Side-chain replacements in a nanobody against a Nudix hydrolase domain protein

The target was a Nudix hydrolase domain-containing protein from a Flavobacteriales bacterium: MRKDIHIPKVEGVSMAVVKETDNVDAEWGVYLINHKTVELKNIIVASKGYGNINDEEIKTSTLRHFHDEVGANSFQKIEKIMPDVFGLNNEYMLTFYIDGVIHDRKYIFVPDSVLEDNLIQIPLVERPGILIR

The starting nanobody, numbered sequentially, was: QVQLQESGGGLEQPGGSLRLSCATSGVDFDNLPQGWYRQAPGKQRELVATFVSDDRTIYADFVEGRFTISRDNAKNTVYLQMNGLRPEDTAVYYCHAAIDWRRTFSMGFYWGQGTQVTVSS

Co-folded model of the target and the binder:
């Protein structure tokens, strides 16, 4: 066994920050999107925001989410996200299983990546958002 | 540098017991996913048991009530009590954890080096 454990590459599973409504107080959500033709089982997401302001390190609480499954070519809302944290790094650690095999990947929405001018139509969800493939 | 260190593996007879330990140095890891996985020769690494939240654990179907995952947050250690061992439980057992490192704000995924469990036929 090599000293550095190689994490399997995760392809076909994306995360997105999605604009839910178009009003002044638009709601935003974070979505897990399964582009695969197989079901994901036992999905675990840990989320945390962090950044630096005036040489002070800032972090939010770590939130945890569990879902039994996300079907093939389907999606799951993970959490609500407030625009006042878009200036931080918003980090998502994803774990899921296919046929008992663990897959994990980290997604980071960097500061200023969630901007109105950067919105695209999110696949499967069919709403505007920012996608990390 | 974060390290997960497994221990407690060894050779057992069918029906025997082993207790695996996974120690993590210098971290607060309360309520983050942490658990046990195994890999037999020629097979992919598979879930055995894991914590996913304060009050939720997942066991693979093949465990059939024989194994129990537990943790001691004061010692930063996760355990796997393995009872009723069978020859098909022979594998390298790995600890996996999502770690929220105190000195950084970023989280990380970590694997241990593994501990061999062998159950004679």
């Amino acid at each position: 066994m090599r000293k550095d454990i190689h994490i399997p590459k995760v392809e076909g599973v994306s995360m997105a920050v999605v604009k839910e409504t178009d009003n002044v107080d638009a709601e935003w959500g974070v979505y897990l999107i399964n582009h695969k033709t197989v079901e994901l089982k036992n999905i675990i997401v840990a989320s945390k925001g962090y950044g630096n302001i005036n040489d002070e390190e800032i972090k939010t609480s770590t939130l945890r989410h569990f879902h039994d499954e996300v079907g093939a070519n389907s999606f799951q809302k993970i959490e609500k996200i407030m625009p006042d944290v878009f200036g931080l790094n918003n980090e998502y650690m994803l774990t899921f299983y296919i046929d008992g095999v663990i897959h994990d990947r980290k997604y980071i929405f960097v500061p200023d990546s969630v901007l109105e001018d950067n919105l695209i139509q999110i696949p499967l969800v069919e709403r505007p958002g920012i996608l990390i493939r | 540098q974060v390290q997960l260190q497994e221990s407690g593996g060894g050779l057992e007879q069918p029906g025997g017991s082993l207790r695996l330990s996974c120690a993590t140095s210098g971290v607060d890891f309360d309520n983050l996913p942490q658990g046990w996985y195994r890999q037999a020769p020629g097979k992919q690494r598979e879930l055995v048991a894991t914590f996913v939240s304060d009050d939720r654990t997942i066991y693979a179907d093949f465990v059939e009530g024989r194994f129990t995952i537990s943790r001691d947050n004061a010692k930063n250690t996760v355990y796997l009590q393995m009872n009723g061992l069978r020859p098909e439980d022979t594998a390298v057992y790995y600890c996996h954890a999502a770690i929220d490192w105190r000195r950084t704000f970023s989280m990380g995924f970590y694997w241990g080096q593994g501990t061999q469990v062998t159950v004679s036929s």

All structures and binding outcomes here were computed, not measured.

1. Engagement of the target by the D100->F + S106->K mutant was predicted to wane. In the binder's CDR3, D100 had formed a salt bridge with target K48 and a hydrogen bond with T62, while S106 had hydrogen-bonded to target E91 and K106. Phenylalanine can make neither bond, and lysine may have been too long for the serine's place. The mutant could not be positioned reliably, and the parent sequence was kept.

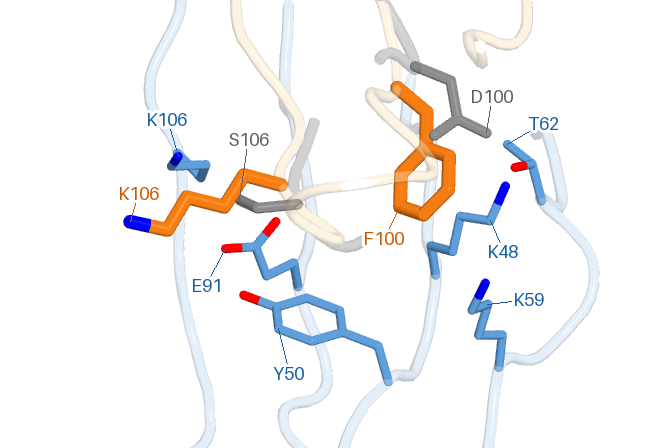
D100->F + S106->K near target K48, T62, E91 and K106, with old side chains gray, new ones orange and target residues blue. These views use one predicted model apiece and draw its polar contacts as dashes; the description keeps to bonds found in a majority of the models.

2. L32->A + F105->Y weakened predicted affinity. Binder L32, in CDR1, had rested against target R64, and F105, in CDR3, against target Y50, E57 and K59. Alanine offers less packing surface and tyrosine adds a hydroxyl, but without a trustworthy model neither could be blamed. Both were dropped.

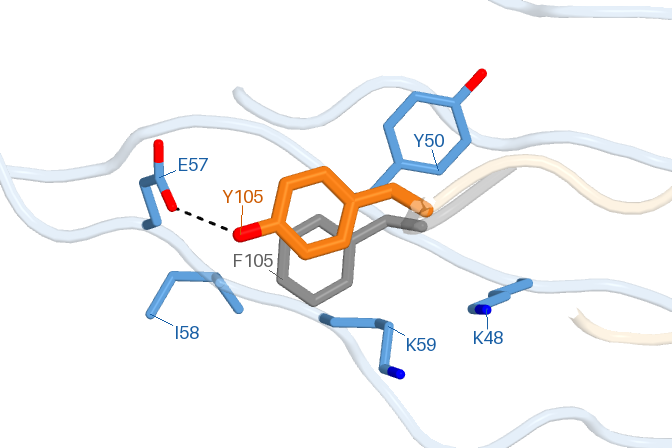
F105->Y beside target K48, Y50, E57 and K59.

3. The sequence containing D30->A + D100->N + F105->G was predicted to bind more loosely. Binder D30, in CDR1, had only grazed target R64. Asparagine at 100 removed the charge that had paired with target K48, a plausible cost, while glycine at 105 removed the ring. The new contacts were uncertain, and the parent sequence stood.

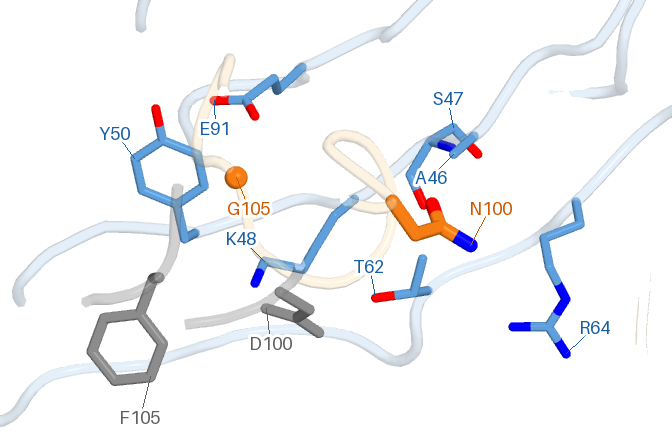
F105->G and D100->N, laid onto the parent's pose, near target K48, Y50 and T62.

4. For predicted binding, I58->F + S106->T + G108->K was strongly detrimental and was discarded. Binder I58, in CDR2, had leaned on target N42, and G108, in CDR3, had brushed target M93. Threonine kept the hydroxyl at 106 but added a methyl group. Every replacement added bulk, so crowding was possible, although no dependable structure showed it.

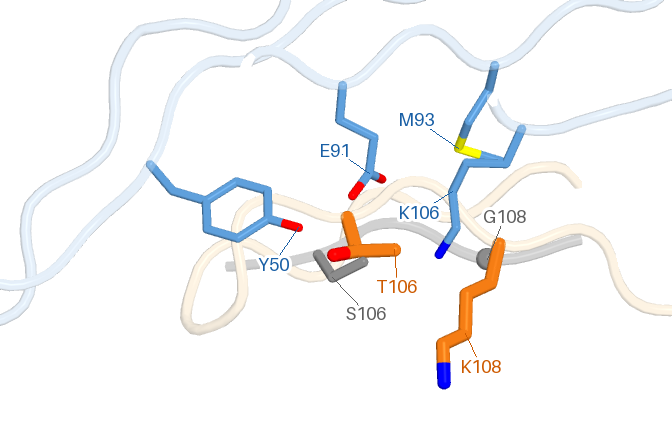
S106->T and G108->K, laid onto the parent's pose, near target E91, M93 and K106.

5. With T50->S + S106->I, predicted affinity fell. The CDR2 change was conservative, at a residue with only marginal contact to target Y97. Isoleucine, however, lacks the hydroxyl of binder S106, which had bonded to target E91 and K106, making it the likelier cause. The binding mode was unresolved, and neither replacement was retained.

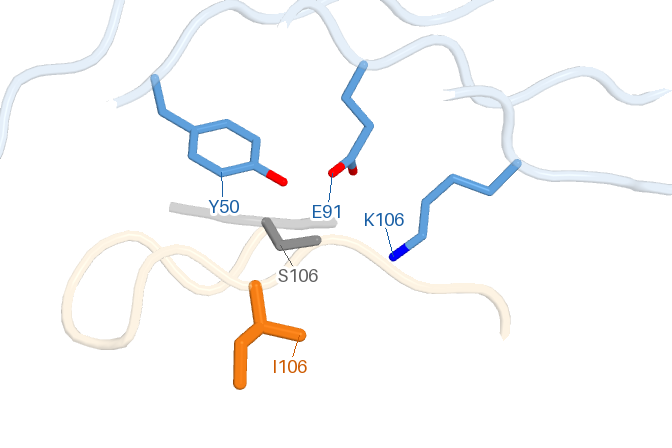
S106->I, laid onto the parent's pose, near target Y50, E91 and K106.

6. Engagement by the H96->Y + M107->I mutant dropped sharply in the prediction. In CDR3, H96 had contacted target I102 and hydrogen-bonded to D104. Binder M107 had nestled among target A46, S47, K48, E91 and M93, its backbone bonding to E91 and K106. Branched isoleucine may not fit where flexible methionine did, and tyrosine may overreach the histidine's partners. No credible pose emerged, and the pair was rejected.

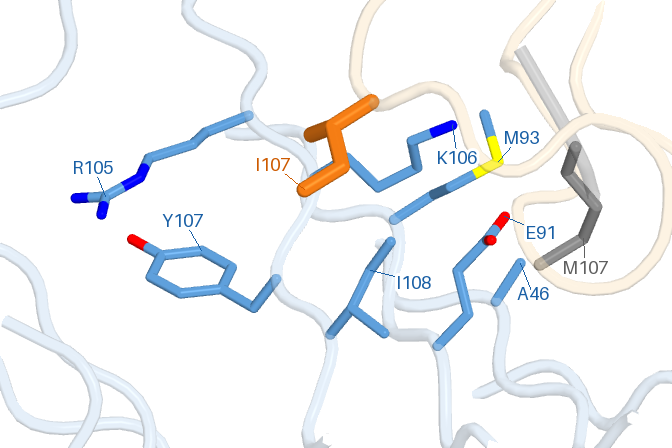
M107->I, laid onto the parent's pose, near target A46, E91, M93 and K106.

7. F105->H + F109->T greatly weakened expected affinity and was set aside. Binder F109, also in CDR3, had lain across target M93, D104 and R105. Small, polar threonine could hardly cover that surface, while histidine put a more polar ring at 105. With the mutant's placement uncertain, their separate effects remained unknown.

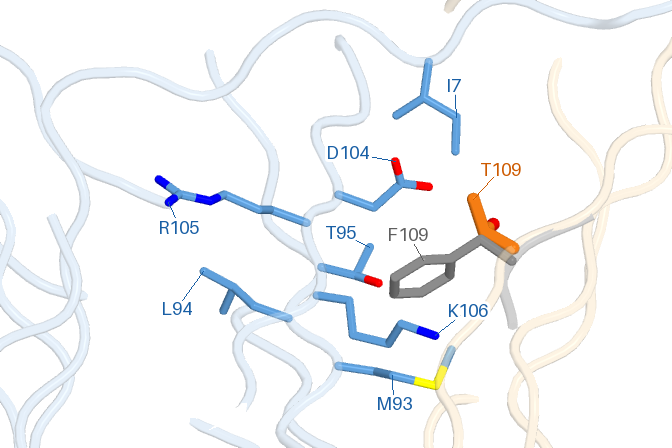
F109->T, laid onto the parent's pose, near target M93, D104 and R105.

8. The sequence containing D30->L + G108->Y was modelled as binding far more loosely, with no reliable pose. Neither original residue had made much contact, so lost contacts did not explain the result. Glycine permits backbone shapes and close approaches that tyrosine does not, which might have mattered next to binder M107 and F109. The parent sequence remained.

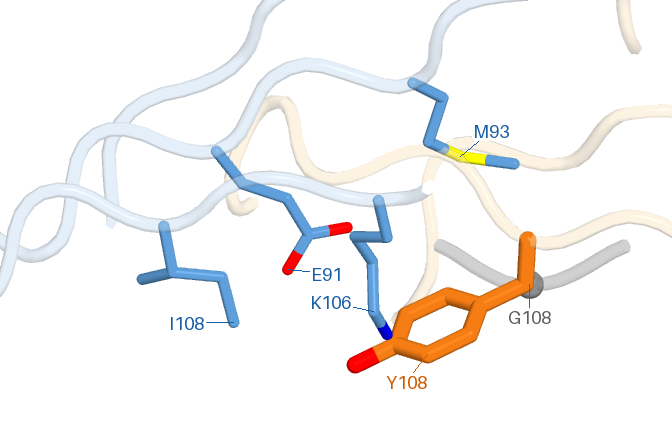
G108->Y, laid onto the parent's pose, near target E91, M93 and K106.

9. As far as predicted binding went, D30->N + P33->F was highly detrimental. Binder P33, in CDR1, had sat against target I44. A large aromatic ring may not have fitted there, and asparagine removed a negative charge near target R64. No firm model tested either explanation, and both replacements were abandoned.

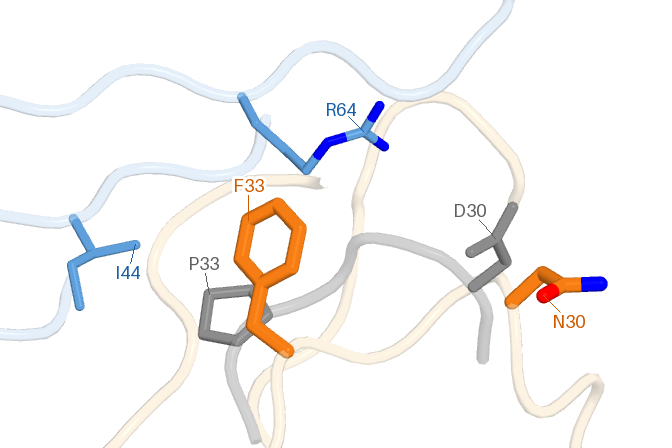
P33->F and D30->N, laid onto the parent's pose, near target I44 and R64.

10. With I58->T + F105->D, computed affinity fell steeply. Threonine offered less nonpolar surface to target N42, and aspartate put a short, charged side chain where the ring had met target Y50, E57 and K59. The mutant had no well-defined pose to distinguish these effects and was not kept.

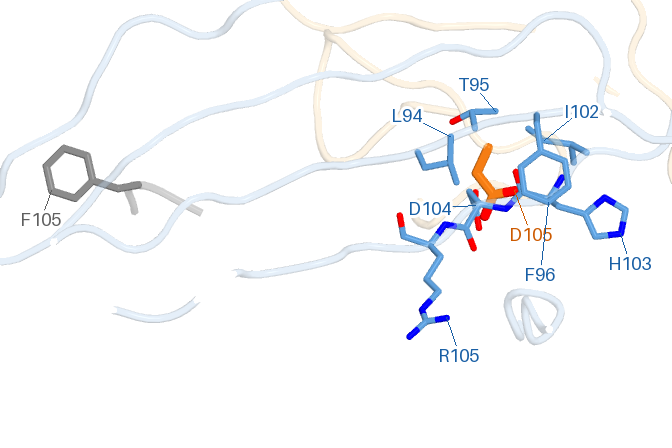
F105->D, laid onto the parent's pose, with target T95, I102, D104 and R105 drawn.

11. Engagement by the L32->Q + D100->Y mutant was predicted to wane greatly. Glutamine made the residue facing target R64 polar, and tyrosine could not form a salt bridge with target K48. Like the earlier mutants lacking binder D100, this one could not be placed with confidence, suggesting that the aspartate mattered. The parent sequence was unchanged.

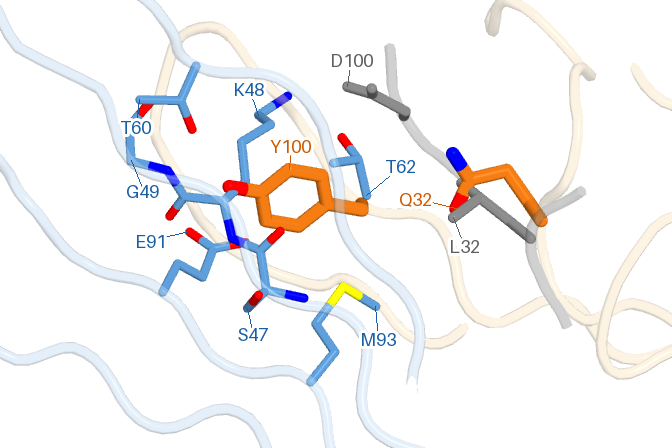
D100->Y and L32->Q, laid onto the parent's pose, near target K48, T60 and T62.

12. S53->T + A98->L + F105->E greatly improved predicted affinity, and this mutant became the parent sequence. In CDR3, L98 settled against target M93, which alanine had scarcely reached. In CDR2, T53 gained a faint contact with target R64. E105 kept the backbone hydrogen bond to target K48 but gave up the ring's packing. Binder M107 also lost contact with target A46 and S47, and framework W111 with target I5. Leucine's nonpolar fit was a plausible source of the gain, though it was not isolated. The ring at 105 was evidently dispensable, so its loss alone was unlikely to explain the earlier setbacks.

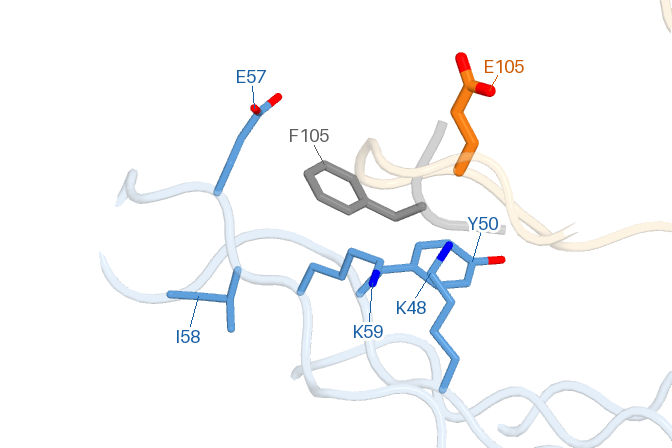
F105->E beside target K48, Y50, E57 and K59.

13. The sequence containing S106->D + G108->M was expected to bind much more loosely than the new parent sequence and was discarded. Aspartate brought a negative charge to a position that had bonded to target E91, inviting repulsion. Methionine again added bulk at 108, beside target M93. Both explanations were tentative because the pose was unresolved.

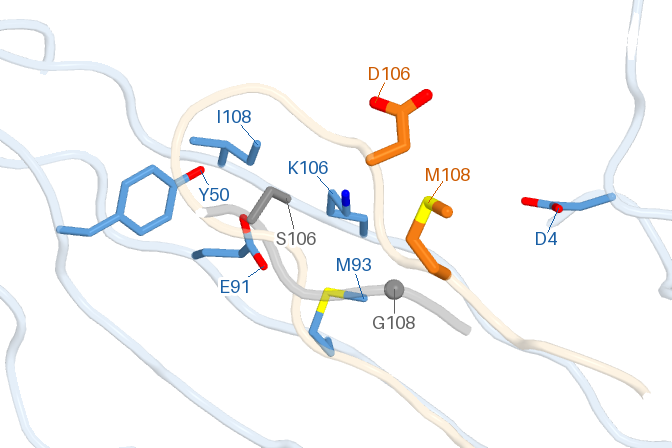
S106->D and G108->M, laid onto the parent's pose, near target E91, M93 and K106.

14. For predicted binding, N31->I + R102->I was strongly beneficial, and both replacements were carried forward. Binder N31, in CDR1, had only brushed target R64 in the parent sequence, and isoleucine made no steady contact. CDR3 position 102 skimmed target K59 before and after, so direct contacts explained little. Elsewhere, binder L32 gained a backbone hydrogen bond to target R64, P33 regained contact with target I44, and M107 with target A46. The loops may have seated better, perhaps helped by removing a positive charge near target K59.

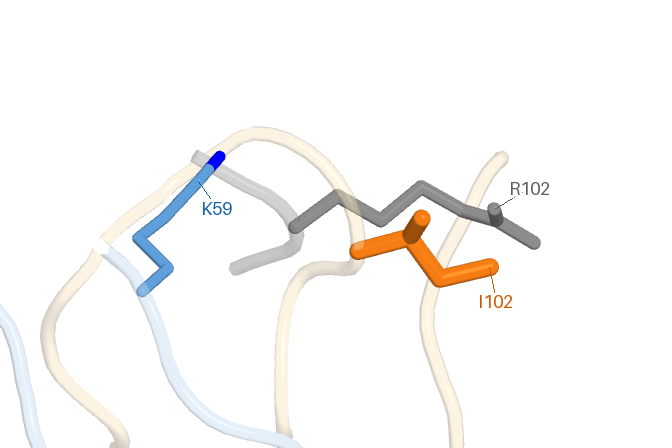
R102->I beside target K59.

15. With P33->G + E105->Q, predicted affinity rose, and this mutant became the parent sequence. In the preceding model, binder E105 had touched target Y50 but lain close to the like-charged target E57. Glutamine lost the Y50 contact, kept the backbone bond to target K48 and probably relieved the repulsion. G33 no longer touched target I44, yet binder L32 gained packing against target T62, framework R45 against target I7, and M107 against target S47. Either replacement could have contributed.

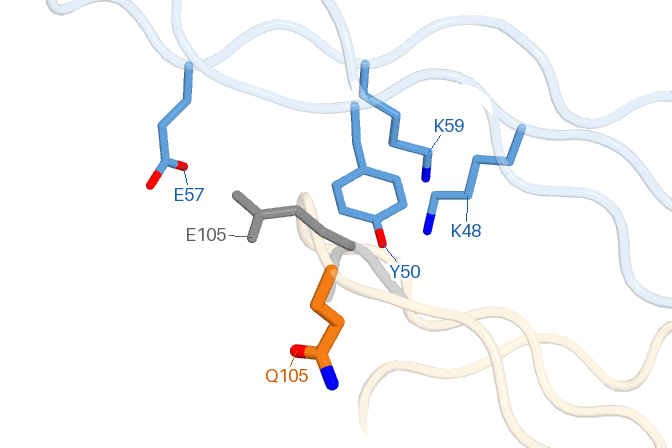
E105->Q beside target K48, Y50, E57 and K59.

The best design was mutant 15, which had a confidently modelled interface and was predicted to bind far better than the start. It carried N31->I + P33->G + S53->T + A98->L + R102->I + F105->Q: QVQLQESGGGLEQPGGSLRLSCATSGVDFDILGQGWYRQAPGKQRELVATFVTDDRTIYADFVEGRFTISRDNAKNTVYLQMNGLRPEDTAVYYCHALIDWIRTQSMGFYWGQGTQVTVSS

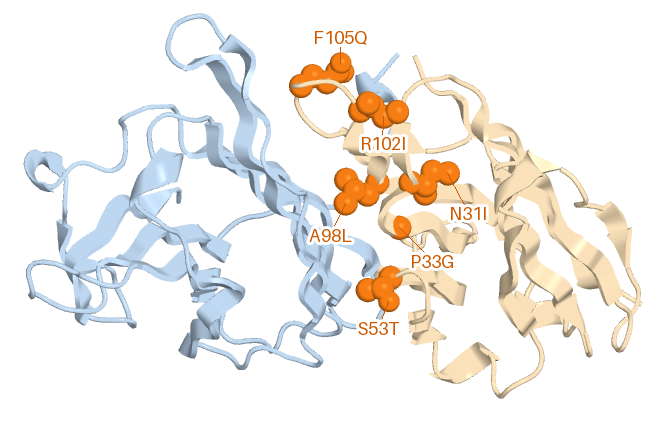
The final complex, with the target pale blue, the binder pale orange and side chains differing from the start as orange spheres.

The predictions favored a binder that gripped the target's strands through CDR3. It needed, as far as these combined replacements could show, an acid at 100 for target K48 and T62, a small hydroxyl at 106 for target E91 and K106, and nonpolar L98, M107 and F109 around target M93. Binder H96 bonded to target D104, while position 105 contributed through its backbone and tolerated neutral, polar glutamine.

Outside CDR3, binder L32 and D54 met target R64 through packing and a salt bridge, and nonpolar V52 and I58 covered target I44, F66 and N42. Framework Y37, R45, L47 and W111, none of them varied, engaged the patch around target I7, Y97 and I102.

The predictions argued against replacing binder D30, L32, I58, D100 or S106, against bulk at 33 or 108, and more tentatively against like charges near target E57, K59 and E91. Since no replacement was tried alone, these preferences remained inferences.